Q: The target is deoxyuridine 5'-triphosphate nucleotidohydrolase, or dUTPase, a eukaryotic enzyme that breaks down dUTP and so helps keep uracil out of DNA. The chain here may be only one domain of it. How does the starting binder, a 64-residue minibinder, sit on it?
Target sequence: MPNTEVLEVSENQAVLESKKRKLSVSITPQADSSKLLVKRLSEKAKLPVRGSSLAAGYDLYSAVEMVVPAKGKALVPTEISIALPEGTYGRVAPRSSLALNHFLDCGAGVIDADYRGPVSVLLFNFNDNDYTVKEGERIAQLILERIYTPEVVETDSLGSTDRGSKGYGSTGQF
Starting binder sequence: GKLLETLRQLEEFYYYMVQYYSEKLSDPDISEKEFEEAEKEYKKFRDEYVRVTKELAELKRELQ

A: In the model, two binder helices lie against the target. From helix 1, Y15 rests on target L75, L25 meets P118, and S26 touches Y115 and R116, with a hydrogen bond to the backbone of R116. From helix 2, Y49, V50, T53 and A57 cover the nonpolar stretch M66, V67 and L75, with Y49 also hydrogen-bonding to the backbone of L75. Nearby, Y42 meets P118, and R46 touches P77 and forms a salt bridge with E79. Structures and binding effects alike are calculated here, not measured, so whether any of these designs really binds is unknown.

Q: Characterise the effect on binding of Y to I at position 15, in helix 1.

A: Binding is predicted to improve, so I15 joins the running best. Y15 lies against target L75, and I15 keeps that contact. A plausible reason is that a compact, wholly nonpolar side chain suits a leucine better than a ring carrying a polar hydroxyl.

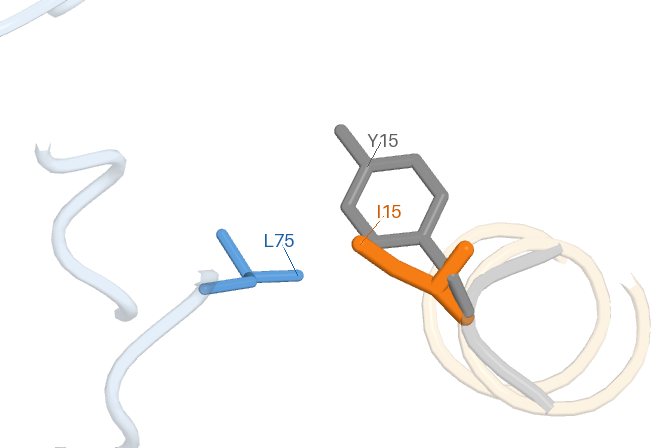
Close-up of Y to I at position 15, with the old side chain gray, the new one orange and target residue L75 blue. Dashes in these pictures mark polar contacts in a single prediction; the text goes by what most predictions agree on, which may be fewer bonds.

Q: After T to L at position 53, in helix 2, does binding go down?

A: No, it is predicted to go up, and L53 is carried forward. T53 touches target M66, whereas L53 leans on P69. Leucine is larger and lacks threonine's hydroxyl, which probably helps it against this nonpolar surface.

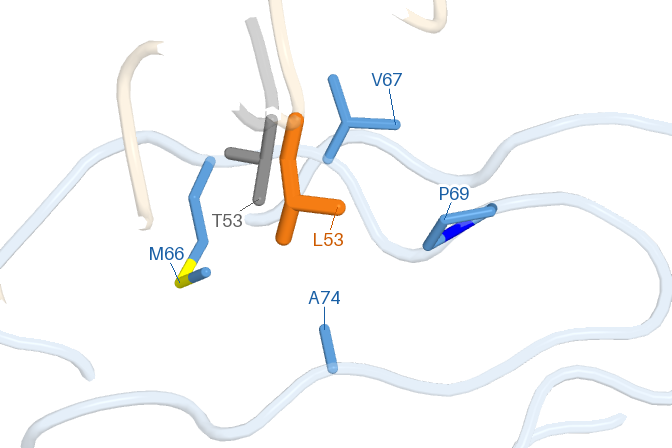
Close-up of T to L at position 53, with target residues M66, V67, P69 and A74.

Q: Would Y to R at position 42, in helix 2, make the binder better?

A: Probably not; it looks much worse, and Y42 stays. Both side chains touch target P118, and R42 adds a salt bridge with E79. S22 and K43 of the binder gain contacts too, K43 by a hydrogen bond to the backbone of target L41. The contacts alone don't explain so large a predicted loss. One possibility is that a charged side chain is a poor substitute for an aromatic one beside P118.

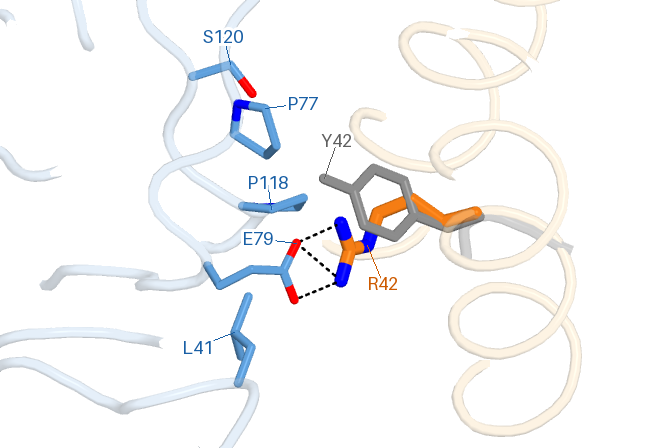
Close-up of Y to R at position 42, with target residues L41, P77, E79, P118 and S120.

Q: Does the variant with E to D at position 11 and V to W at position 50 still hold the target as well as before?

A: No, it is predicted to hold on far less well, and neither mutation is kept. In the running best, E11 on helix 1 only grazes target K73, while V50 on helix 2 rests on M66. In the variant, neither new residue can be placed reliably. Tryptophan is much bulkier than valine and may not fit, but the two mutations come together, so the blame can't be divided.

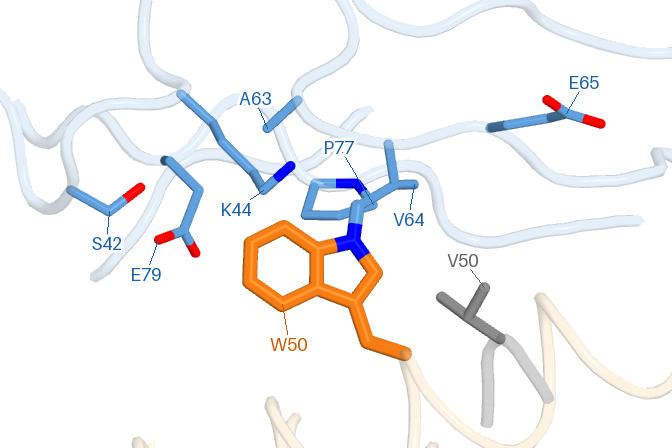
Close-up of V to W at position 50, with target residues S42, K44, A63, V64, E65, P77 and E79.

Q: Could you estimate whether Q to M at position 19 with Y to H at position 49 strengthens, weakens or preserves binding?

A: Strengthens, by this prediction, and both mutations enter the running best. H49 keeps everything Y49 has: contact with target M66 and L75, and the hydrogen bond to the backbone of L75. M19 touches L75 more lightly than Q19 does. Elsewhere on helix 1, E12 gains a salt bridge with K73, I15 reaches K73, and V18 meets L75. These gains may account for the improvement, but nothing shows which mutation brings them.

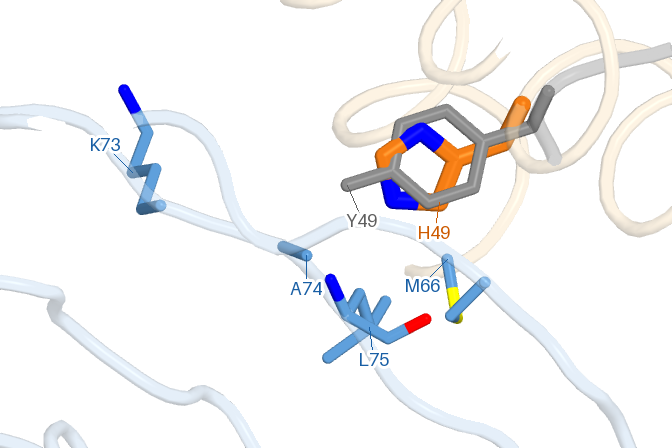
Close-up of Y to H at position 49, with target residues M66, K73, A74 and L75.

Q: Characterise the effect on binding of P to Q at position 28, in the loop between the helices.

A: Binding is predicted to be essentially unaltered, so P28 stays. P28 makes only slight contact with target K22, while the backbone of Q28 hydrogen-bonds to R21. That extra bond appears to add little.

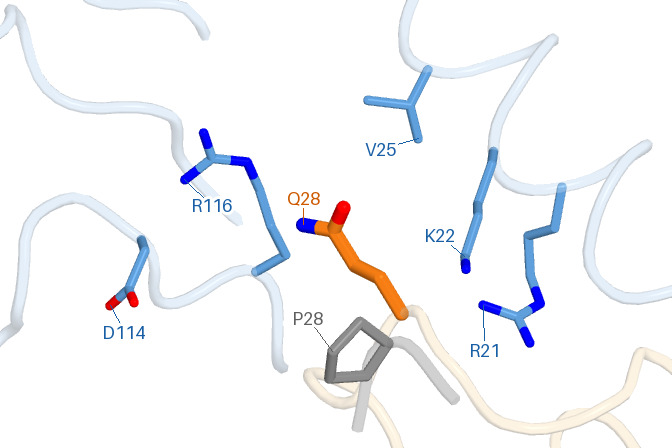
Close-up of P to Q at position 28, with target residues R21, K22, V25, D114 and R116.

Q: With E to D at position 12 and S to E at position 22, both in helix 1, does binding go down?

A: No, it is predicted to stay about level, and the running best is unchanged. D12 carries the same charge as E12 and keeps the salt bridge with target K73. S22 lightly touches Y115, G117 and P118; E22 sits more firmly on P118 and hydrogen-bonds to S120. Against that, R46 loses some of its contact with E79, so gains and losses may offset each other.

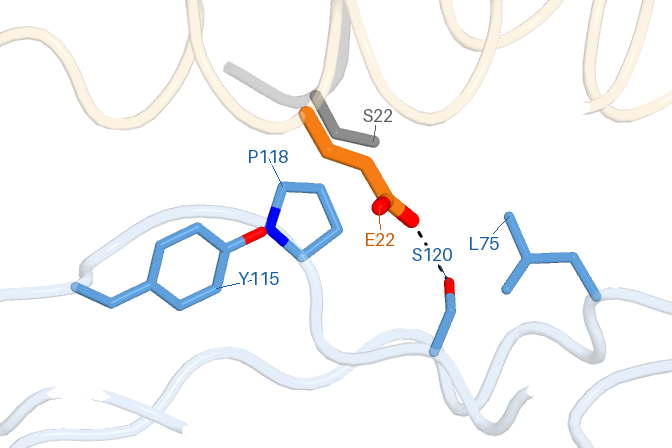
Close-up of S to E at position 22, with target residues L75, Y115, P118 and S120.

Q: Would E to A at position 36, in helix 2, make the binder better?

A: Probably not; predicted binding looks unchanged, and E36 stays. Neither E36 nor A36 has a steady contact with the target, so removing the charge here costs no visible interaction.

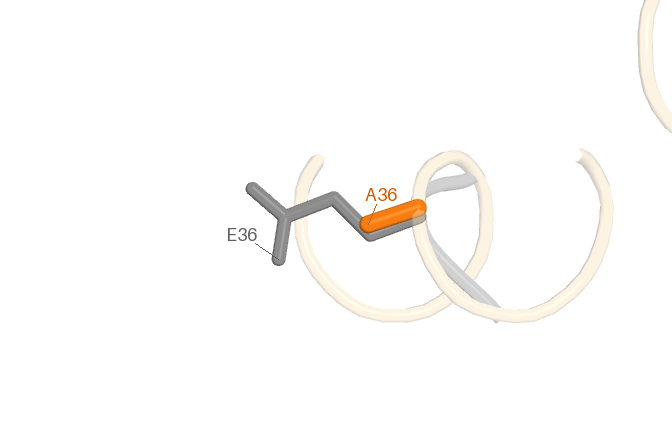
Close-up of E to A at position 36, where no target residue is close enough to be drawn.

Q: Does the variant with S to E at position 22 and Y to R at position 42 hold the target as well as before?

A: No, it is predicted to hold on less well, and neither mutation is kept. E22 again meets target P118 and S120, and R42 again pairs with E79 while touching P118. Yet S26 loses its contacts with R116, including the backbone hydrogen bond, and L56 comes away from P69. R42 is the likelier cause, since it also weakens predicted binding alone, though that was in an earlier background.

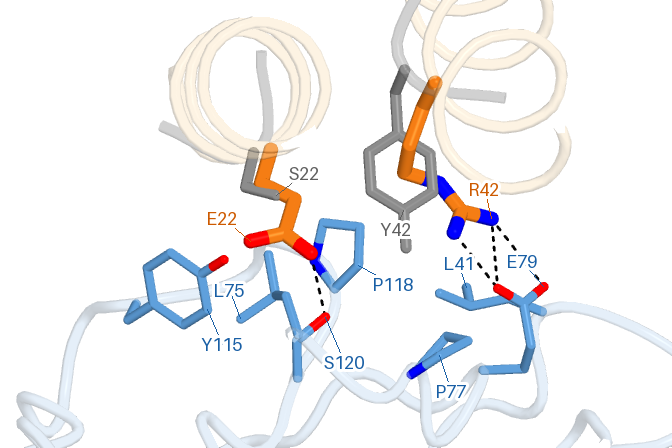
Close-up of Y to R at position 42 and S to E at position 22, with target residues L41, L75, P77, E79, Y115, P118 and S120.

Q: Could you estimate whether S to T at position 22 strengthens, weakens or preserves binding?

A: Weakens, by this prediction, so S22 stays. T22 keeps only a light touch on target Y115. M19 gains contact with L75, but S26 loses its contacts with R116 and R46 loses some of its hold on E79. Threonine is slightly bulkier than serine, which may be enough to disturb these neighbours.

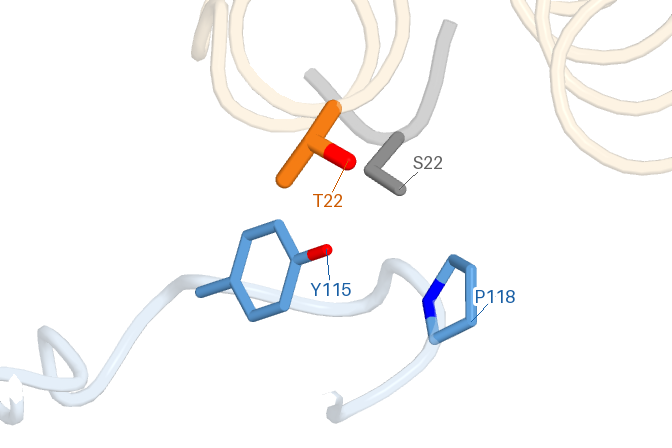
Close-up of S to T at position 22, with target residues Y115 and P118.

Q: Characterise the effect on binding of V to I at position 18, in helix 1.

A: Binding is predicted to be about the same, and V18 stays. Both side chains rest on target L75, and S22 gains contact with P118. The two residues are alike in character, so the slightly larger one probably offers little new.

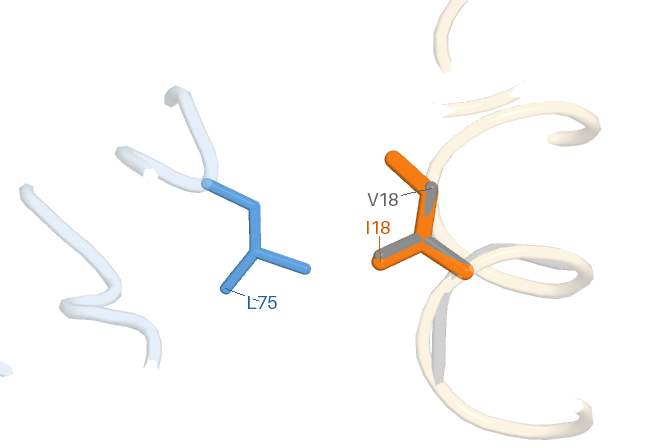
Close-up of V to I at position 18, with target residue L75.

Q: After L to D at position 53, does binding go down?

A: Yes, it is predicted to go down, and L53 stays. In the running best, L53 touches target V67, P69 and A74; D53 keeps only P69. H49 gains A74 and K60 a hydrogen bond to the backbone of A70, but K60 gives up its salt bridge with D130. A short, charged side chain likely suits this nonpolar pocket poorly.

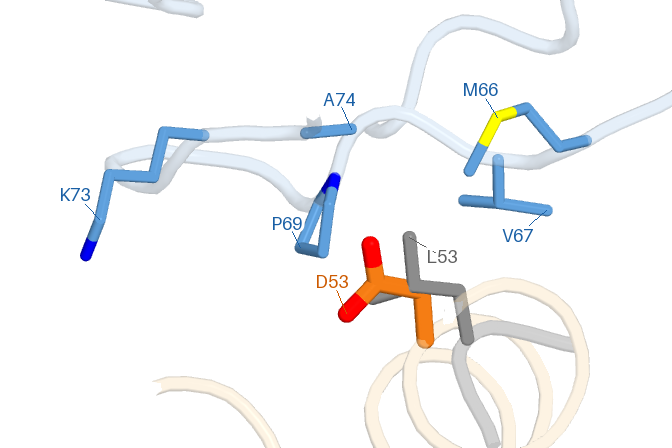
Close-up of L to D at position 53, with target residues M66, V67, P69, K73 and A74.

Q: Would R to E at position 46, in helix 2, make the binder better?

A: Probably not; predicted binding looks worse, and R46 stays. R46 touches target P77 and forms a salt bridge with E79. E46 still touches P77 and hydrogen-bonds to S120, but puts a second negative charge near E79, and repulsion there is the likely problem. The binder shifts: K43 now pairs with E79, while E12 loses K73 and L25 loses P118.

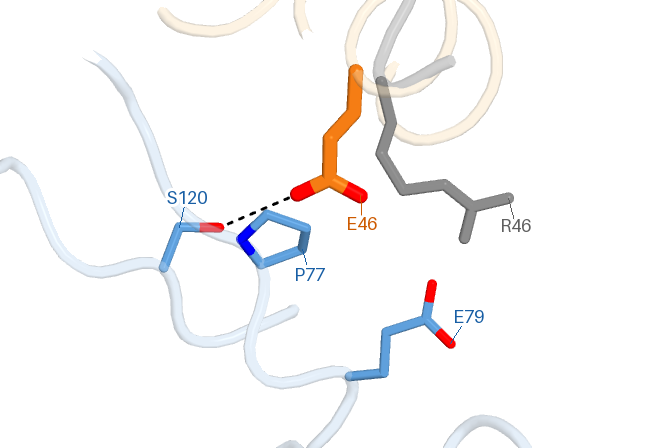
Close-up of R to E at position 46, with target residues P77, E79 and S120.

Q: Does the variant with S to P at position 22 hold the target as well as before?

A: No, it is predicted to hold on less well, so S22 stays. P22 itself makes firmer contact with target Y115 and P118, but E12 loses its salt bridge with K73, and S26 loses contact with R116. Proline tends to disrupt a helix, which may explain why the harm appears at neighbouring residues.

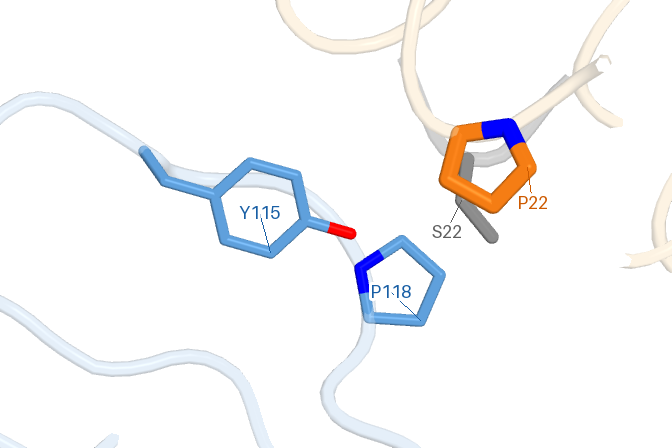
Close-up of S to P at position 22, with target residues Y115 and P118.

Q: Could you estimate whether I to W at position 15 with L to E at position 53 strengthens, weakens or preserves binding?

A: Weakens it greatly, by this prediction, and neither mutation is kept. W15 holds target K73 but loses L75, and E53 keeps P69 but loses V67 and A74. The binder shifts, with E11 replacing E12 as the partner of K73. A charge at position 53 probably hurts, but the share due to W15 can't be separated.

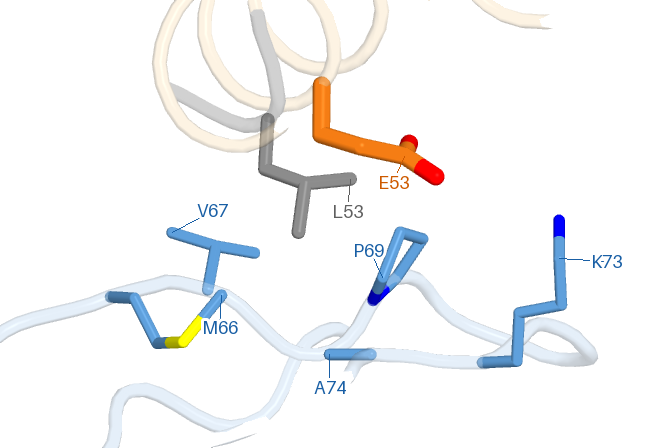
Close-up of L to E at position 53, with target residues M66, V67, P69, K73 and A74.

Q: Characterise the effect on binding of E to A at position 32, in helix 2.

A: Binding is predicted to be about the same, and E32 stays. E32 forms a salt bridge with target R21, and A32 has no steady contact at all. That salt bridge therefore seems to contribute little.

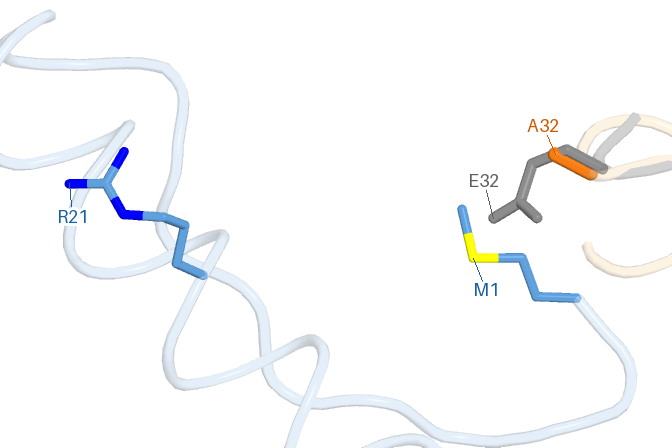
Close-up of E to A at position 32, with target residues M1 and R21.

Q: After L to R at position 53, does binding go down?

A: Yes, it is predicted to go down, and L53 stays. R53 touches target M66 and P69 but loses V67 and A74. I15 also loses K73 and L75, and H49 loses its hydrogen bond to the backbone of L75. A positive charge seems no more welcome here than a negative one.

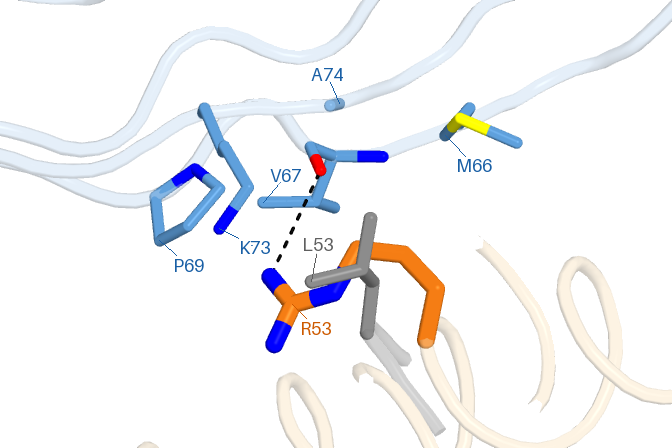
Close-up of L to R at position 53, with target residues M66, V67, P69, K73 and A74.

Q: Which design stands as the overall best, and what does it carry?

A: It is the variant with I15, M19, H49 and L53, predicted to bind far better than the starting design.
Final binder sequence: GKLLETLRQLEEFYIYMVMYYSEKLSDPDISEKEFEEAEKEYKKFRDEHVRVLKELAELKRELQ

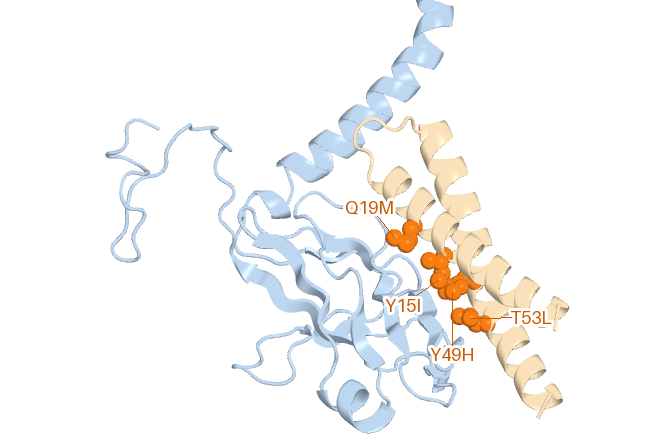
The whole final complex, with the target pale blue, the binder pale orange and the side chains that differ from the start as orange spheres.

Q: What, then, does this target want from a binder?

A: The predictions favor a nonpolar centre with well-matched charges around it. Position 53 is the clearest case: leucine suits target V67, P69 and A74, while aspartate and arginine each weaken predicted binding. Position 15 favors isoleucine over tyrosine against L75, and position 18 accepts valine or isoleucine there. Histidine at 49 keeps the contacts with M66 and L75, though its benefit is not separated from that of M19. Valine at 50 is the safer choice, as tryptophan was tried only alongside another mutation.

Around that centre, position 46 needs a positive charge facing E79, and a negative charge at 12 can pair with K73. Y42 is best kept beside P118, even though arginine there gains a salt bridge. At 22, small serine does better than threonine or proline, while glutamate appears tolerable in one pairing. S26 and L25, never changed here, look worth preserving for their contacts with R116 and P118. Positions 28, 32 and 36 seem more forgiving. The main things to avoid are charge in the nonpolar centre, like charges facing each other, and counting a new contact as a gain without checking what its neighbours lose.